# Designing a minibinder against a terephthalate dioxygenase subunit

A tryptophan, with its broad aromatic face, sits on a helix of the beta 1 subunit from the terminal oxygenase component of terephthalate 1,2-dioxygenase, a Pseudomonadota enzyme. This subunit is our target, and we start from a 69-residue minibinder. All structures and binding outcomes here are computed predictions, not measurements.

Target sequence: MNDARARIEDFLSDYVHMIDDDRLEEWPEYFTPDGLYQITTQENYQADLLVGILSCEGRGMMSDRVWAAREANIYEPHRYCHLLGRPRIDKEDTGAYRVRANFTVVRTMQNGDTGIFVSGKYLDRIVFEDGEPKLKERRVILDSRRVDILIVYPI

Starting binder: GLIEKIRELLEKKDDEALYKLIKEEIQKMSKDEIKALFKEFGLGKIDVDKIKYPGSYYEIFFDFVLVFN

The two are predicted to dock like this:
């Protein structure tokens, strides 16, 4: 196992801990300045549809998204717990890494109700900037076929 | 009008048509018009003056209008 694999695995873990810890103000820093973040469904992804569940192009839109979600304050309090699968990592000719990982998010509501919120995969492009891994792209492909899964926070 | 078109597409759950309409129309609007649109659909708590990136106006409106409606 090479050093890049270990660094990428730690990075993926750090990312989901940041989400689960509700440290969303740090979220844009996990991306390159022009990084792309998208949440969509498997159905829409396969059909190459423009509409996604959530889309941010660049850190600015990511910061705007987090700020807007905080202002709206539209969810009952809850906790997330991400469970990550072991990632598949392939190096591109460009030196970037294509990374794919399965994930499941368990959600626990304030009343103690616990269940699976979503499951899917991350399709990532990761680059190293000054020796640190950064997401050039993260596409979150949800297993749900329902168009009414409503997500306004990053996952 | 635009408001009625948005409500119709929300009822039909035609998310692709809704996204295209919102993206096209919001890009033509002044900030005051965007504020009025946010308020009309229950998004008045979001201070549009603090949104900095142009793409955020339609991406945020589209996602959040689905949550509130």
């Amino acid at each position: 196992m090479n050093d890049a694999r270990a660094r990428i695995e730690d990075f993926l873990s750090d990312y989901v801990h940041m989400i689960d810890d509700d440290r969303l103000e740090e979220w844009p820093e996990y991306f390159t300045p022009d990084g792309l973040y998208q949440i969509t469904t498997q159905e829409n992804y396969q059909a190459d549809l423009l509409v996604g569940i959530l889309s941010c192009e660049g850190r600015g839109m990511m910061s705007d998204r987090v700020w807007a979600a905080r202002e709206a304050n539209i969810y009952e309090p809850h906790r997330y717990c991400h469970l990550l699968g072991r990632p598949r990592i392939d190096k591109e000719d460009t030196g970037a890494y294509r990374v794919r990982a399965n994930f499941t998010v368990v959600r626990t509501m304030q009343n103690g109700d616990t269940g699976i919120f979503v499951s899917g995969k991350y399709l990532d492009r990761i680059v190293f900037e000054d020796g640190e891994p950064k997401l050039k792209e993260r596409r979150v492909i949800l297993d749900s076929r329902r168009v009414d899964i409503l997500i306004v926070y990053p996952i | 009008g635009l408001i009625e078109k948005i409500r119709e597409l929300l009822e039909k759950k035609d998310d692709e048509a809704l996204y295209k309409l919102i993206k096209e129309e919001i890009q033509k609007m002044s900030k005051d018009e965007i504020k009025a649109l946010f308020k009309e659909f229950g998004l008045g708590k979001i201070d549009v003056d603090k949104i900095k990136y142009p793409g955020s106006y339609y991406e945020i409106f589209f996602d959040f209008v689905l949550v509130f409606n």

The target's helix presents that tryptophan, Trp67, alongside Met61, charged Asp64 and Arg65, and small Ala68, Ala69 and Ala72. The binder meets it with a loop and its fourth helix, while its second helix rests on target Val51. Each trial makes substitutions in the best binder so far, called the baseline.

## Trial 1: G55F

With G55F, the binder is predicted to hold the target more loosely. Binder Gly55, in the fourth helix, only grazes target Met61. Phenylalanine packs against it, but binder Ile46 loses contact with target Trp67. The added bulk may shift how the binder sits.

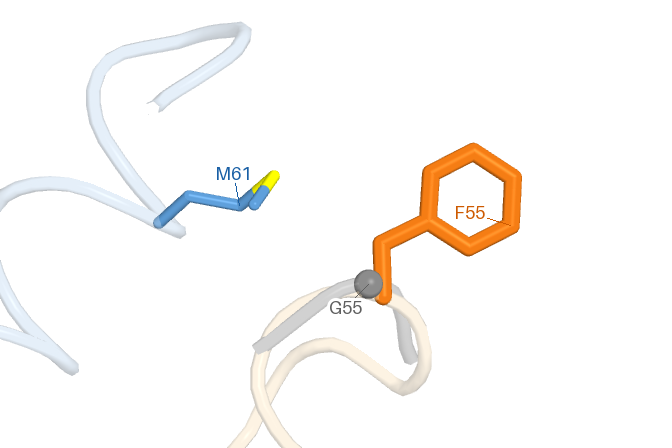
G55F beside target Met61, with the old side chain gray, the new one orange and target residues blue. Only one of the repeated predictions is pictured each time, with dashes for its possible hydrogen bonds; a bond that most other predictions lack is treated as absent in the text.

## Trial 2: D63E

Modelled with the target, the D63E variant appears to be a weaker binder. Binder Asp63, in the fourth helix, forms a salt bridge with target Arg65. The longer glutamate reaches target Ile53 and hydrogen-bonds to the backbone of Leu54, but gives up the bridge. Conserving charge does not conserve geometry.

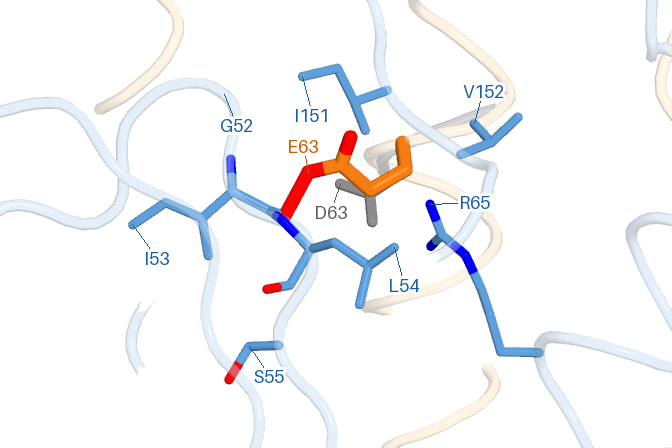
D63E with target Ile53, Leu54, Ser55 and Arg65.

## Trial 3: I60M

By the model's reckoning, I60M binds less well than the baseline. Methionine in the fourth helix touches the same target residues as Ile60: Asp64, Arg65 and Ala68. Elsewhere, binder Ile46 leaves target Ala72, binder Ile51 leaves target Asp64, and binder Glu59 loses a backbone hydrogen bond with target Arg65. Compact, branched isoleucine probably seats the helix better.

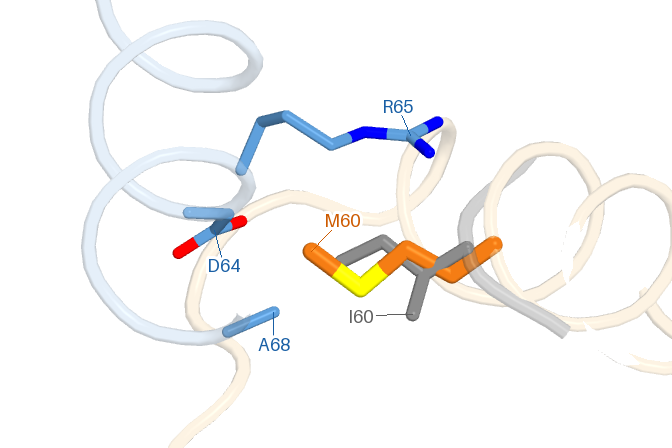
I60M with target Asp64, Arg65 and Ala68.

## Trial 4: F64M

F64M sends predicted binding downward. Binder Phe64, further along the same helix, covers target Ala68, Ala69, Ala72 and Val152. Methionine keeps all but Ala69. Alanines leave a shallow hydrophobic surface, which a flat, rigid ring plausibly covers better than a flexible chain.

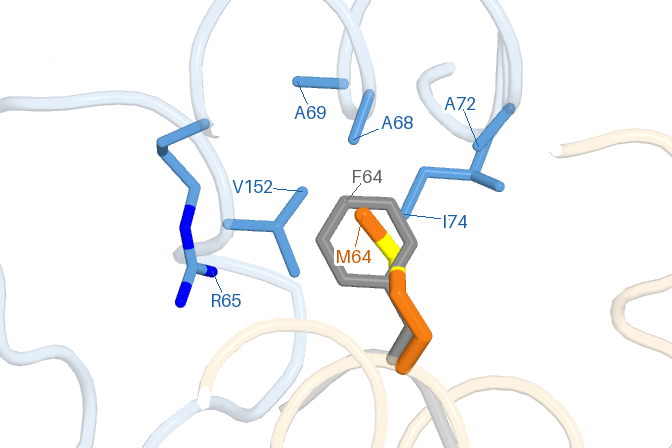
F64M with target Ala68, Ala69, Ala72 and Val152.

## Trial 5: L66M

The L66M variant roughly matches the baseline in the predictions. Leucine and methionine at this fourth-helix position both merely brush target Leu150, so little is at stake. Binder Glu59 gains contact with target Ser55, but it also does so with D63E and F64M, making that contact a poor guide. We keep leucine.

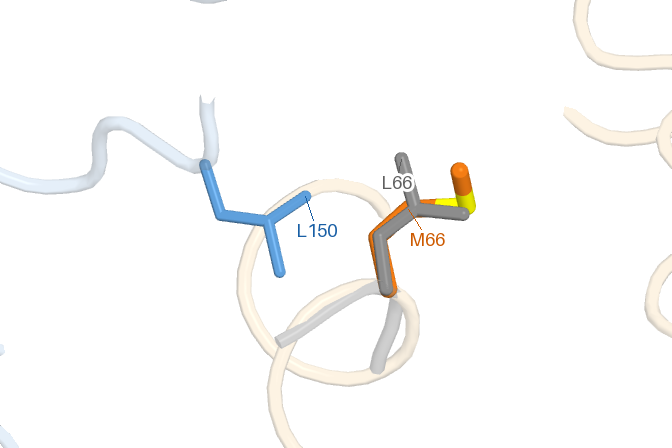
L66M near target Leu150.

## Trial 6: I60Y

With I60Y, binding is predicted to be far looser. The complex cannot be modelled reliably, so we have no new contacts to read. Binder Ile60 lies against target Asp64, Arg65 and Ala68, where a tyrosine ring probably has too little room. Like methionine's result, this suggests a space with strict demands on shape.

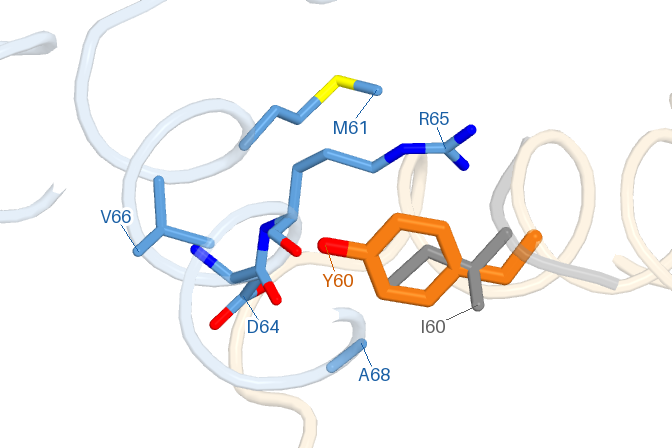
I60Y with target Met61, Asp64, Arg65 and Ala68.

## Trial 7: F62M and F68Y

The variant combining F62M and F68Y looks weaker when modelled with the target. Both positions lie in the binder's fourth helix. Phe62 rests on target Val51, whereas methionine leaves it and only skims target Arg146. Tyr68 keeps the contact Phe68 makes with target Ile74. Losing Val51 is a plausible cost, but the substitutions arrive together and we cannot apportion blame.

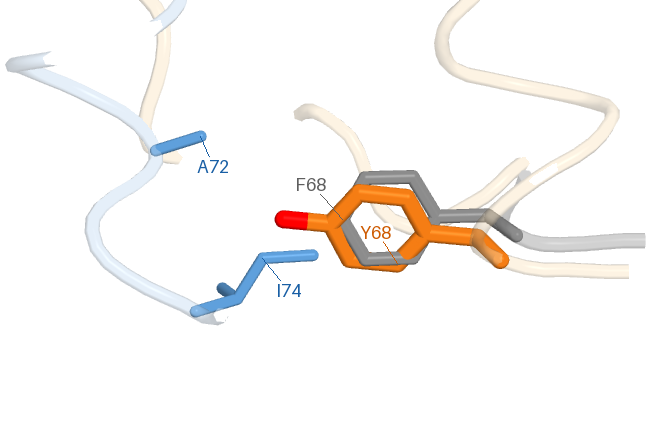
F68Y with target Ala72 and Ile74.

## Trial 8: K45R

The model rates K45R about as good a binder as the baseline. Lys45, in the binder's loop, lies just within reach of target Glu71 and Ala72. Arginine keeps the positive charge and also approaches target Asn73, but its contacts remain marginal. Lysine stays.

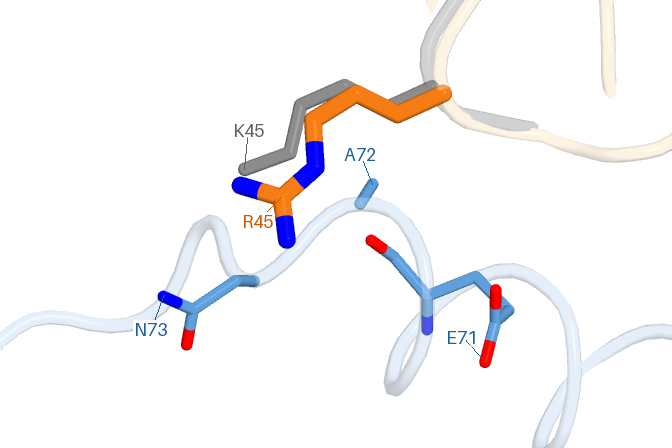
K45R near target Glu71, Ala72 and Asn73.

## Trial 9: K45T and I46G

Together, K45T and I46G lower predicted binding sharply, and no trustworthy arrangement of the complex emerges. In the baseline's loop, Lys45 is peripheral, while Ile46 packs against target Trp67 and Ala72. Glycine removes that hydrophobic side chain and makes the backbone more flexible. It is the likelier cause, although neither substitution is tested alone.

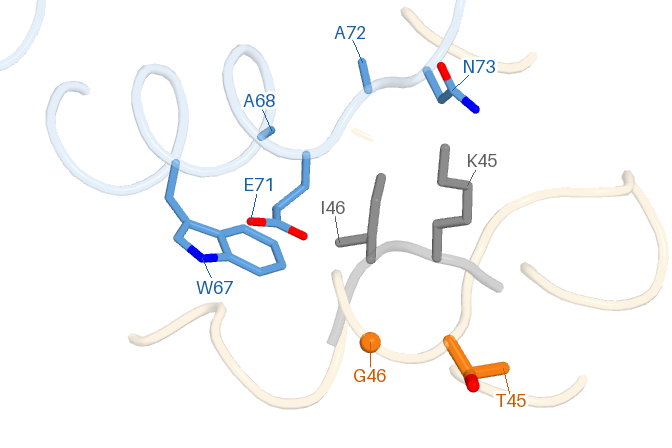
K45T and I46G with target Trp67, Ala68, Glu71 and Ala72.

## Trial 10: G55L

G55L underperforms the baseline in the predictions. Like phenylalanine, leucine at binder position 55 makes fuller contact with target Met61, and this time no contact is lost elsewhere. The contacts do not explain the decline. Both results suggest that glycine's small size or backbone freedom suits this spot.

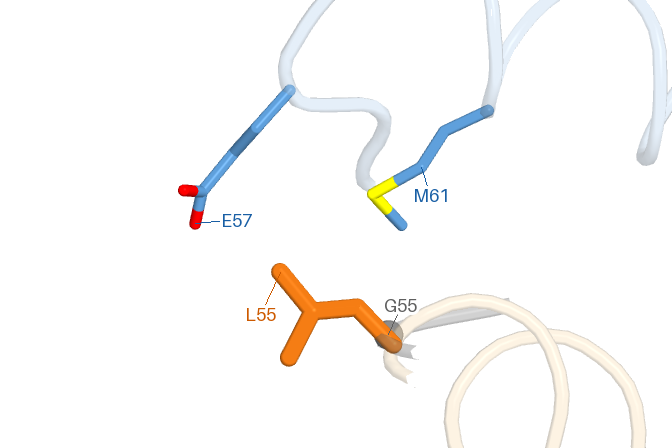
G55L with target Glu57 and Met61.

## Trial 11: S56K

The S56K variant is expected to bind much more loosely, and its placement on the target is uncertain. Binder Ser56, in the fourth helix, packs against target Asp64 and hydrogen-bonds to it. Lysine offers a complementary charge, but is probably too long for a space where a short hydroxyl side chain already reaches its partner.

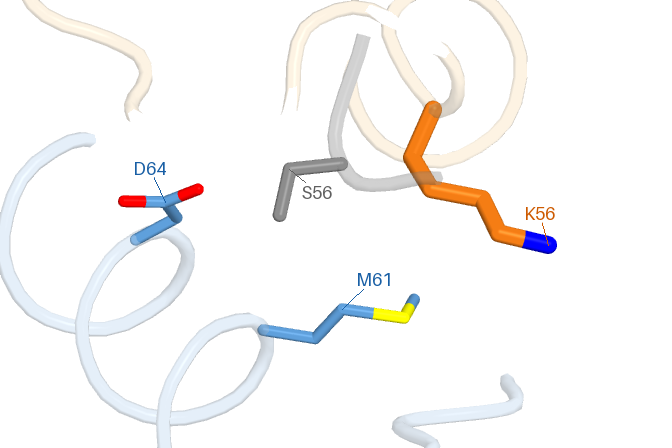
S56K with target Met61 and Asp64.

## Trial 12: F62Y

In the modelled complex, F62Y seems to make little difference to binding. The binder's tyrosine preserves the ring's contact with target Val51 and extends to Arg146, while binder Ile51 loses touch with target Asp64. Either aromatic residue appears acceptable, and the baseline retains phenylalanine.

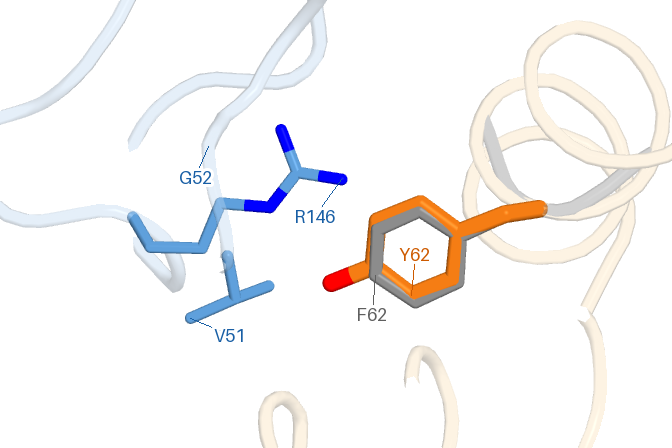
F62Y with target Val51, Gly52 and Arg146.

## Trial 13: Y53S and D63S

By the model's reckoning, Y53S with D63S binds more strongly than the baseline. In the binder's loop, Tyr53 packs against target Gly60. Serine instead contacts target Met61 and hydrogen-bonds to its backbone, while the backbone hydrogen bond with target Asp64 persists. Binder Ser63 replaces the salt bridge to target Arg65 with a hydrogen bond, and binder Glu59 gains a hydrogen bond to the backbone of target Ser55.

Smaller polar residues may let the surfaces settle together, though neither substitution can take the credit alone. The salt bridge is evidently dispensable in this combination, so its loss may not fully explain D63E. Both serines enter the baseline.

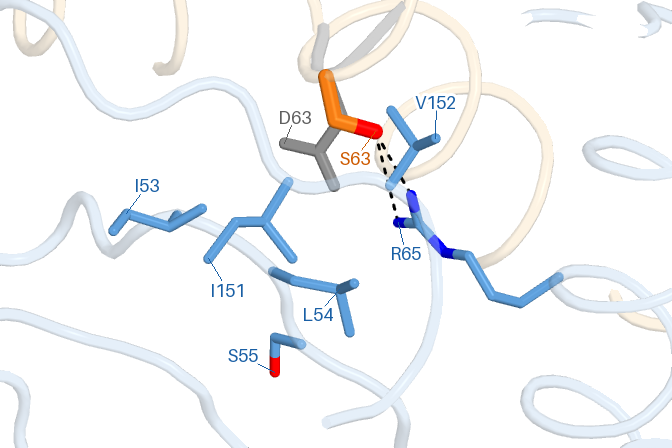
D63S with target Ile53, Leu54, Ser55 and Arg65.

## Trial 14: K45F

K45F leaves predicted binding essentially level with the new baseline. The binder's phenylalanine packs against target Ala72, which lysine scarcely reaches. However, binder Ile46 loses target Ala68 and Ala72, and binder Val67 loses target Ile74. The ring seems to trade existing contacts for its own, and we keep lysine.

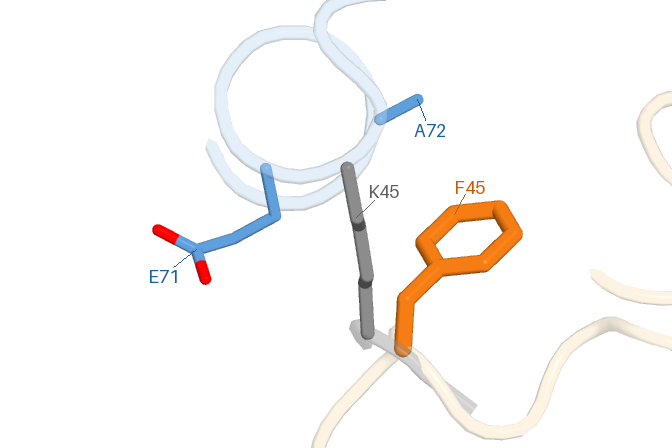
K45F with target Glu71 and Ala72.

## Trial 15: I46L

I46L outperforms the baseline in the predictions. Binder Ile46 now lies against target Trp67, Ala68 and Ala72, and leucine keeps these while adding Glu71. Target Trp67 also exchanges binder Asp47 for the hydrophobic Ile51 as a partner. Leucine branches further from the backbone than isoleucine, which may fit this stretch of helix better. It joins the baseline.

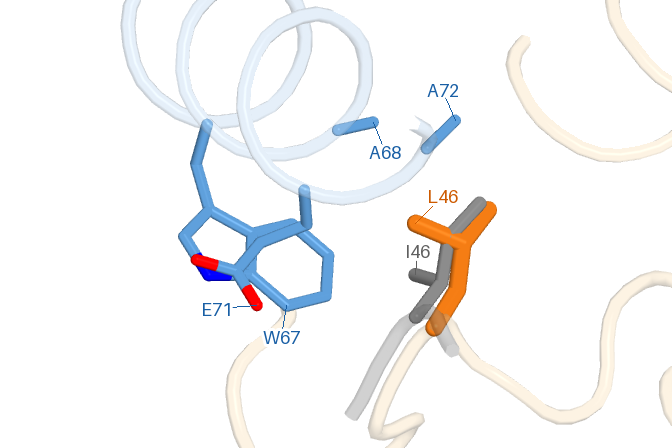
I46L with target Trp67, Ala68, Glu71 and Ala72.

## Trial 16: D15Y

With D15Y, the binder is predicted to hold the target about as tightly as the baseline does. Asp15, in the binder's second helix, forms a salt bridge with target Arg146. Tyrosine abandons it and packs against target Val147. The two interactions may be of similar value, and aspartate stays.

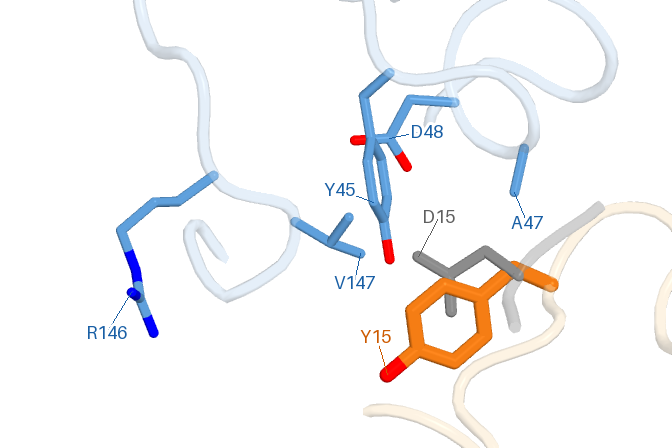
D15Y with target Arg146 and Val147.

## The resulting design

The best design carries I46L, Y53S and D63S. It is predicted to bind far better than the starting design, and its interface is modelled with confidence.

Final binder: GLIEKIRELLEKKDDEALYKLIKEEIQKMSKDEIKALFKEFGLGKLDVDKIKSPGSYYEIFFSFVLVFN

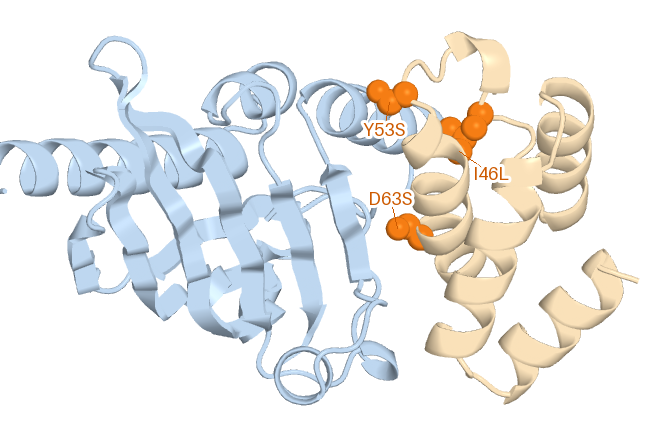
The whole final complex, with the target pale blue, the binder pale orange and side chains that differ from the start as orange spheres.

## What this target wants from a binder

The predictions favor well-fitted hydrophobic side chains along the target's helix. Binder position 46 does best with leucine, against target Trp67, Ala68, Glu71 and Ala72. Position 60 prefers isoleucine to methionine or tyrosine, and position 64 prefers phenylalanine to methionine over the alanines and Val152. An aromatic ring at position 62 maintains contact with target Val51.

Around target Met61, Asp64 and Arg65, the predictions favor small residues: glycine at binder position 55, serine at 56 and, as a pair, serines at 53 and 63. The serines supply hydrogen bonds at short range. Binder positions 15, 45 and 66 tolerate the single substitutions tried, without a clear gain.

The models argue against bulk at binder positions 55, 56 and 60, glutamate at 63, and the combinations K45T with I46G and F62M with F68Y. On this surface, size and shape appear to count for more than added contacts or complementary charge.